The binder, a nanobody, covered a patch of strands and loops on CpcD from Cyanophyceae. The strands offered mostly hydrophobic side chains and a histidine, while the loops carried both acidic and basic groups.

Target sequence: MQNSSKCTTSYKILTSPSQYQPCHIRVPDLNKPIAAIRSDGKYYSLFKITDDTQQAVQLIKRLSARGEETIITKTVKGYGIWVFEPEAIA

Starting nanobody: DVQLVESGGGLVQPGGSLRLSCVASGFKIELYLMGWVRQAPGKGLEWVSEIDVFGFTLYADSVKGRFAISRDNAKNTLYLQMNRLKPEDTAVYYCARGEHRRGRFNYAGQGTQVTVSS

This is the structural model for those sequences.
């Protein structure tokens, strides 16, 4: 269980749909369910989907600078950028 | 240059139907949270409906069962089918693009007027 908690980067890239599960979650500050993925027992809410690689790189840099734990998914539509929700309720 | 253009509003009798359209340019609607908000005369903005990137839809209680949000990604167009319209539905309806975490919409169009009156 060490590699994800000890990674020197604050993001992971997932290229296969089998590596995550789309879902909807609730978070304490919102009264509506939001789009998310589940991966390794953690929930990540959608920050942005973009087909622009340069935009994706810039967003990852900004999120990392803020200390956010992120997952990047790569699909035929482009890059999904997902941010860890520590208080998520599935 | 993000642009949202609403159409399909008009005058309709109570119990009638209208279909609103919103053509988007400068972005692909399938990649964003999209929705409809409305503003009745002299009132603030009221959230009506939204559709997320997974196609999941949500509705305000006041319109649930009467309104249906949908999209046509090939035409980059968002729709709101409004059935069994009531005088209380009278408002300017705006198409909106928002953050996926559903806290707020960031962009809205010019709006289209819907008037429900006998």
């Amino acid at each position: 269980m060490q590699n994800s908690s000890k990674c020197t980067t604050s993001y992971k890239i997932l290229t296969s749909p089998s590596q995550y599960q789309p879902c909807h979650i609730r978070v304490p500050d919102l009264n509506k369910p939001i789009a998310a993925i589940r991966s390794d027992g953690k929930y990540y809410s959608l920050f942005k989907i973009t087909d622009d690689t340069q935009q994706a790189v810039q967003l990852i840099k900004r999120l990392s600078a803020r200390g956010e734990e992120t997952i990047i998914t790569k699909t035929v539509k482009g890059y999904g950028i997902w941010v860890f929700e520590p208080e998520a309720i599935a | 240059d993000v642009q949202l253009v609403e159409s399909g509003g008009g005058l309709v009798q109570p119990g009638g139907s209208l279909r609103l359209s919103c053509v988007a340019s400068g972005f692909k609607i399938e990649l964003y949270l999209m929705g409809w908000v409305r503003q009745a005369p002299g009132k603030g903005l009221e959230w009506v409906s939204e559709i997320d990137v997974f196609g999941f839809t949500l509705y305000a209680d006041s319109v649930k069962g009467r309104f249906a949000i949908s999209r046509d990604n090939a035409k980059n167009t968002l729709y709101l089918q409004m059935n069994r319209l009531k005088p209380e539905d009278t408002a300017v309806y705006y198409c909106a693009r928002g953050e996926h975490r559903r806290g707020r919409f960031n962009y809205a169009g010019q709006g289209t007027q819907v008037t429900v009156s006998s």

All structures and effects on binding were computed, not measured. Numbering runs sequentially along each chain and follows no antibody scheme.

## Design 1: D52W, R102E

The binder's Asp52 hydrogen-bonded to target His24, while its Arg102 had no steady partner. Replacing both was strongly disfavored by the calculation, and no reliable complex emerged. Tryptophan may have been too bulky beside His24, though the charge reversal could also have contributed.

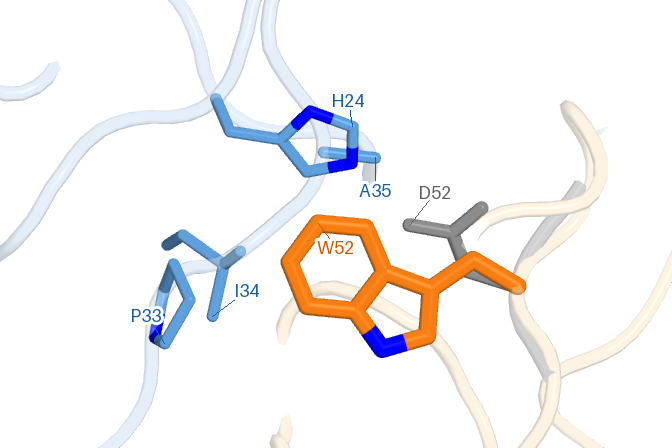
D52W laid onto the earlier pose, with the old side chain gray, the new one orange and target His24, Pro33, Ile34 and Ala35 blue. These views use one predicted model apiece and draw its polar contacts as dashes; the text follows the consensus of the predictions, so the two can differ.

## Design 2: L58D, R101V

Binder Leu58 rested against target Lys32 and Pro33, and Arg101 formed salt bridges with target Asp29 and Glu85 while touching Leu30. The calculation strongly disfavored this pair and could not place the binder with confidence. Either lost packing or lost charge pairing might have been responsible.

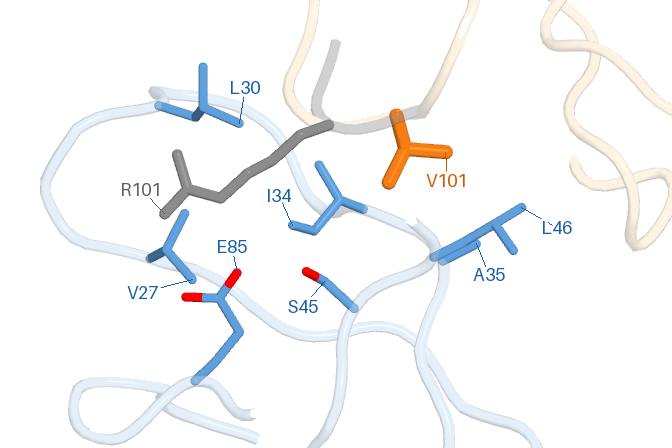
R101V with target Leu30, Ile34, Leu46 and Glu85.

## Design 3: R101Y

Here only Arg101, the partner of those two target acids, was replaced. The design was disfavored. Tyr101 hydrogen-bonded to target Glu85 and lay against Phe47 and Val83. Binder Arg102 took over the Glu85 salt bridge, and His100 lost contact with target Leu46. The rearranged loop apparently did not make up for what arginine had supplied.

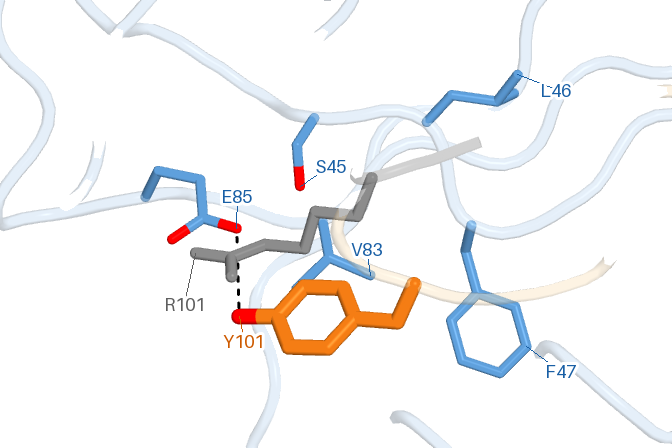
R101Y with target Phe47, Val83 and Glu85, the old binder laid onto the new pose.

## Design 4: H100V

Valine replaced binder His100, which leaned on target Leu46. The calculation disfavored the change. Val100 still touched Leu46, so the contacts did not explain the result.

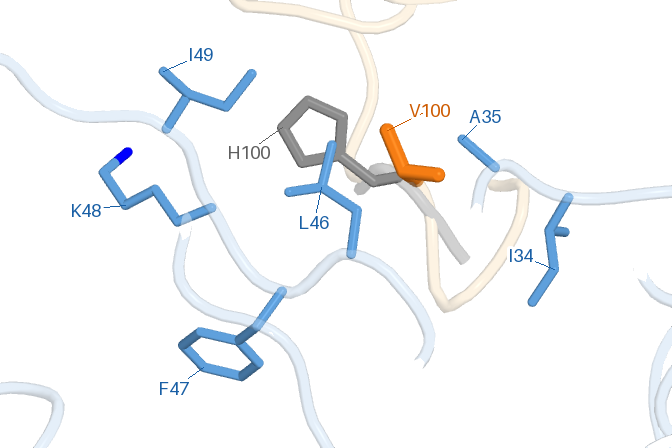
H100V with target Leu46, Phe47 and Lys48.

## Design 5: L58D

Binder Leu58, lying against target Lys32 and Pro33, became aspartate with no other change. This was heavily disfavored, and the pose became uncertain. A nearby lysine can make an acid look attractive, but the site probably needed nonpolar contact with the proline ring and the lysine's hydrocarbon stem.

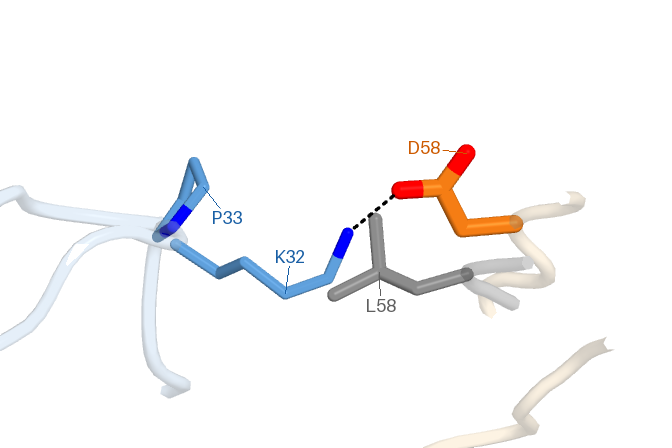
L58D with target Lys32 and Pro33.

## Design 6: L58Y, H100W, R102K

Larger aromatics replaced Leu58, on target Lys32 and Pro33, and His100, on target Leu46, while the unpartnered Arg102 became lysine. The calculation strongly disfavored the combination and found no convincing arrangement. Crowding was plausible, but no single replacement could be blamed.

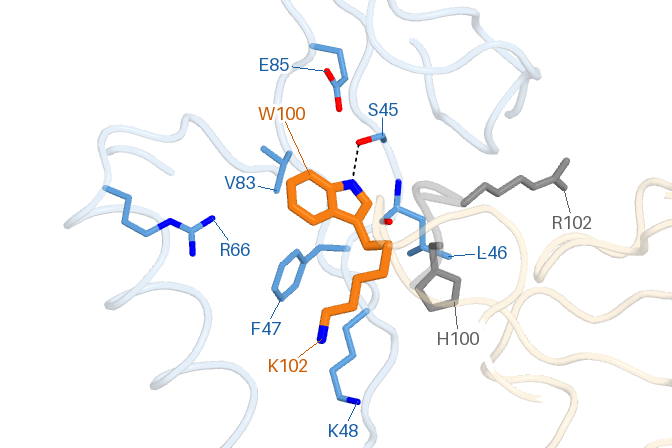
H100W and R102K with target Leu46, Phe47, Arg66 and Glu85.

## Design 7: D52Q

Glutamine replaced binder Asp52, the hydrogen-bond partner of target His24. The design was strongly disfavored, with no dependable pose. Glutamine can also hydrogen-bond, so aspartate's short reach, its charge or both seemed to matter.

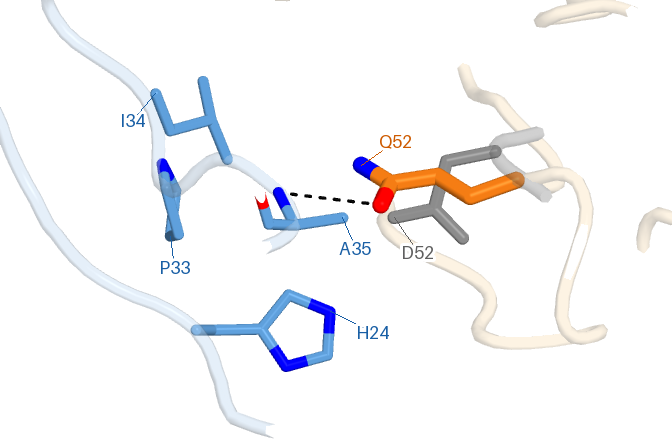
D52Q with target His24, Pro33 and Ala35.

## Design 8: D52N, F54L

Asp52, bonded to target His24, became asparagine, and Phe54, nestled among target Pro22, His24, Ala35 and Trp82, became leucine. The calculation disfavored this by a wide margin and left the complex ill-defined. Losing a charge and losing an aromatic ring could each have hurt, and their effects were inseparable here.

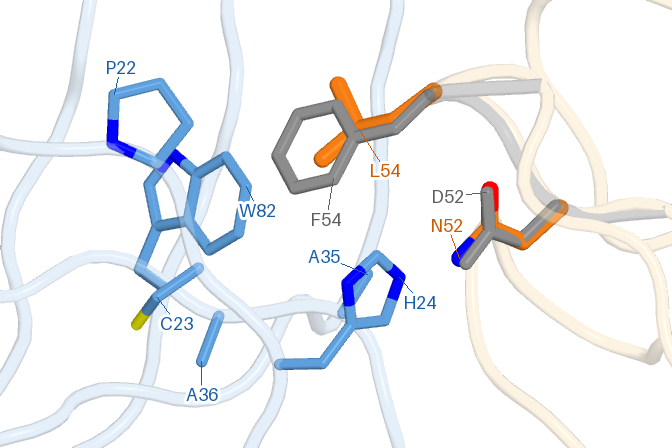
F54L and D52N laid onto the earlier pose, with target Pro22, His24, Ala35 and Trp82.

## Design 9: D52F

Phenylalanine took the place of binder Asp52 beside target His24. It was heavily disfavored, and the binder's placement was unreliable. The ring could not reproduce aspartate's hydrogen bond, again suggesting a need for a small acid.

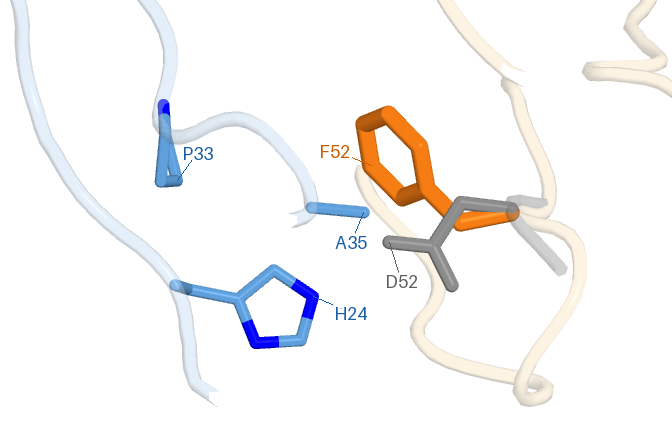
D52F laid onto the earlier pose, with target His24, Pro33 and Ala35.

## Design 10: K28H, F56Y, L58E

Binder Lys28 formed a salt bridge with target Asp51, Phe56 covered target His24 and Pro33, and Leu58 met target Lys32 and Pro33. Replacing all three was strongly disfavored and gave no trustworthy pose. By analogy with L58D, the acid at 58 was the main suspect, though it was not isolated.

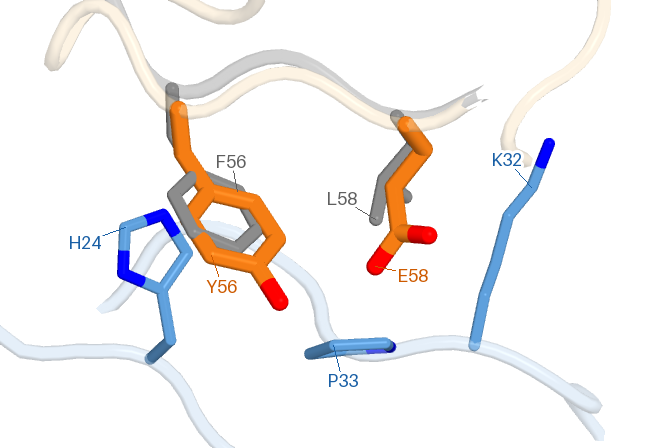
F56Y and L58E with target His24, Lys32 and Pro33.

## Design 11: V53L

Binder Val53, in contact with target Leu46 and Ile49, grew by one carbon. The calculation strongly disfavored leucine and settled on no clear complex. The contacts offered no explanation for so large a response to a conservative replacement.

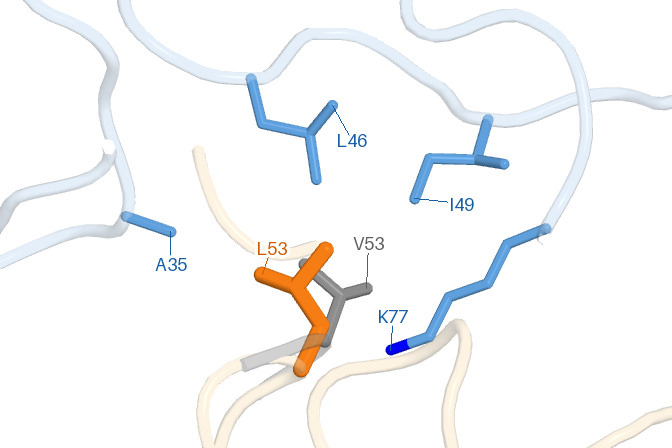
V53L with target Ala35, Leu46 and Ile49.

## Design 12: R101K, G103Y

Lysine replaced Arg101, which engaged target Asp29, Leu30 and Glu85, and tyrosine replaced Gly103, which had no consistent contact. The pair was disfavored. Tyr103 reached target Ile34 and Ala35, but Lys101 lay on target Phe47, near the like charge of Arg66. Binder Arg102 took over Leu30 and Glu85, and His100 left target Leu46. The resemblance to R101Y suggested that positive charge alone could not hold this loop in place.

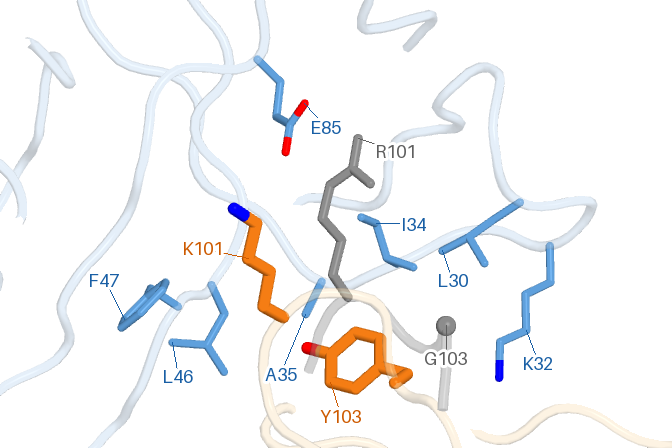
R101K and G103Y with target Ile34, Ala35, Phe47 and Glu85.

## Design 13: V53Y

Still in the starting sequence, tyrosine replaced Val53 against target Leu46 and Ile49. The calculation favored this design, which became the current lead. Tyr53 kept both partners, and binder Arg101 gained contact with target Ile34. Given the leucine result, a flat ring may have suited this surface in a way that extra aliphatic bulk did not.

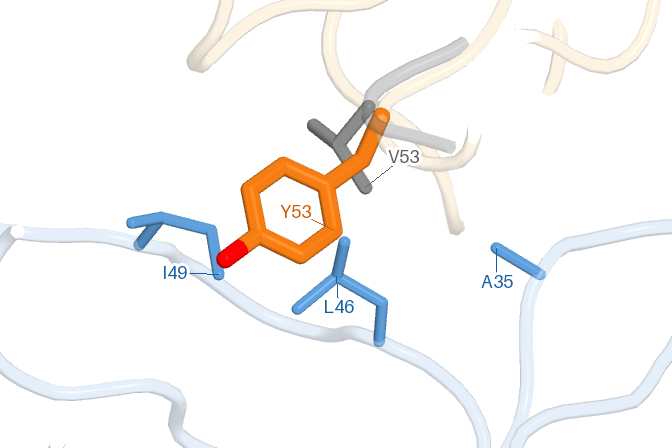
V53Y with target Ala35, Leu46 and Ile49.

## Design 14: L31W, Y32E, F56Y

In the current lead, Leu31 touched target Ile49, Tyr32 grazed target Lys48, and Phe56 covered target His24 and Pro33. The three replacements were favored and were carried forward with V53Y.

Trp31 spread across target Ile49, Thr50 and Asp51, while Glu32 and Tyr56 kept their predecessors' contacts. Binder Phe54 gained target Ala36, but Lys28 lost its salt bridge to target Asp51, and Arg101 left target Ile34. Broader packing may have helped, although the credit belonged to the set.

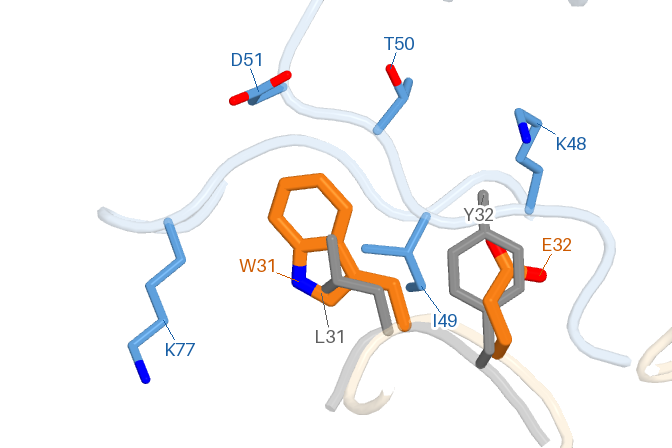
L31W and Y32E with target Lys48, Ile49, Thr50 and Asp51.

## Design 15: D52E, Y53I, R102K

Binder Asp52 bonded to target His24, Tyr53 lay on target Leu46 and Ile49, and Arg102 now brushed target Leu30. The calculation strongly disfavored these replacements, leaving the current lead unchanged. All three new residues kept the same partners, with Glu52 also pressing against His24, while binder Phe54 lost target Ala36. The longer acid may have displaced its neighbors, but such modest changes hardly explained the drop.

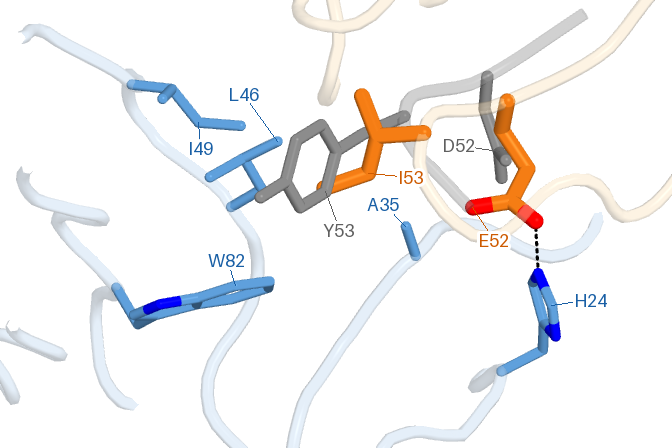
Y53I and D52E with target His24, Leu46 and Ile49.

## Design 16: W31D, R102T

Aspartate replaced Trp31, which spanned target Ile49, Thr50 and Asp51, and threonine replaced Arg102, which only skimmed target Leu30. The pair was favored by the calculation, and both were kept. Asp31 touched only Ile49, while Thr102 made a backbone hydrogen bond to target Lys32. That bond may have contributed, though neither replacement was tested alone. Tryptophan's wider footprint appeared dispensable.

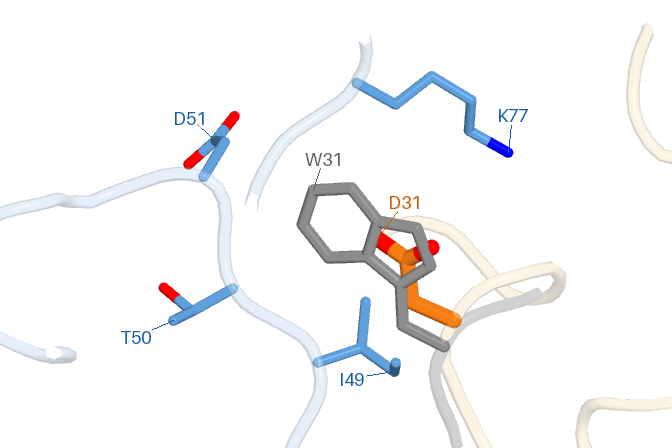
W31D with target Ile49, Thr50, Asp51 and Lys77.

## The resulting binder

Design 16 was the best overall and was strongly favored over the start, from which it differed by L31D, Y32E, V53Y, F56Y and R102T.

Final sequence: DVQLVESGGGLVQPGGSLRLSCVASGFKIEDELMGWVRQAPGKGLEWVSEIDYFGYTLYADSVKGRFAISRDNAKNTLYLQMNRLKPEDTAVYYCARGEHRTGRFNYAGQGTQVTVSS

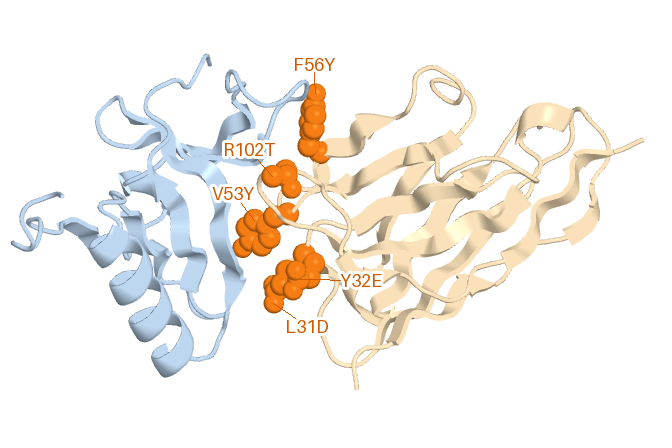
The final complex, with the target pale blue, the binder pale orange and side chains that differ from the start as orange spheres.

The predictions favored a binder that covered the target's strands with rings: Tyr53 on Leu46 and Ile49, Phe54 among Pro22, His24, Ala35 and Trp82, an aromatic at 56 over His24 and Pro33, and His100 on Leu46. Beside these they favored nonpolar Leu58 against target Lys32 and Pro33, the short acid Asp52 at target His24, and Arg101 between target Asp29 and Glu85. Salt bridges from binder Glu30 and Glu50 to target Lys77 and Lys32, respectively, were also present but never tested.

Binder positions 31, 32 and 102 had room for change, ending with two acids and a threonine. The choices to avoid, as far as predicted binding went, were replacing Asp52 or Arg101, or placing an acid at 58, leucine at 53 or valine at 100.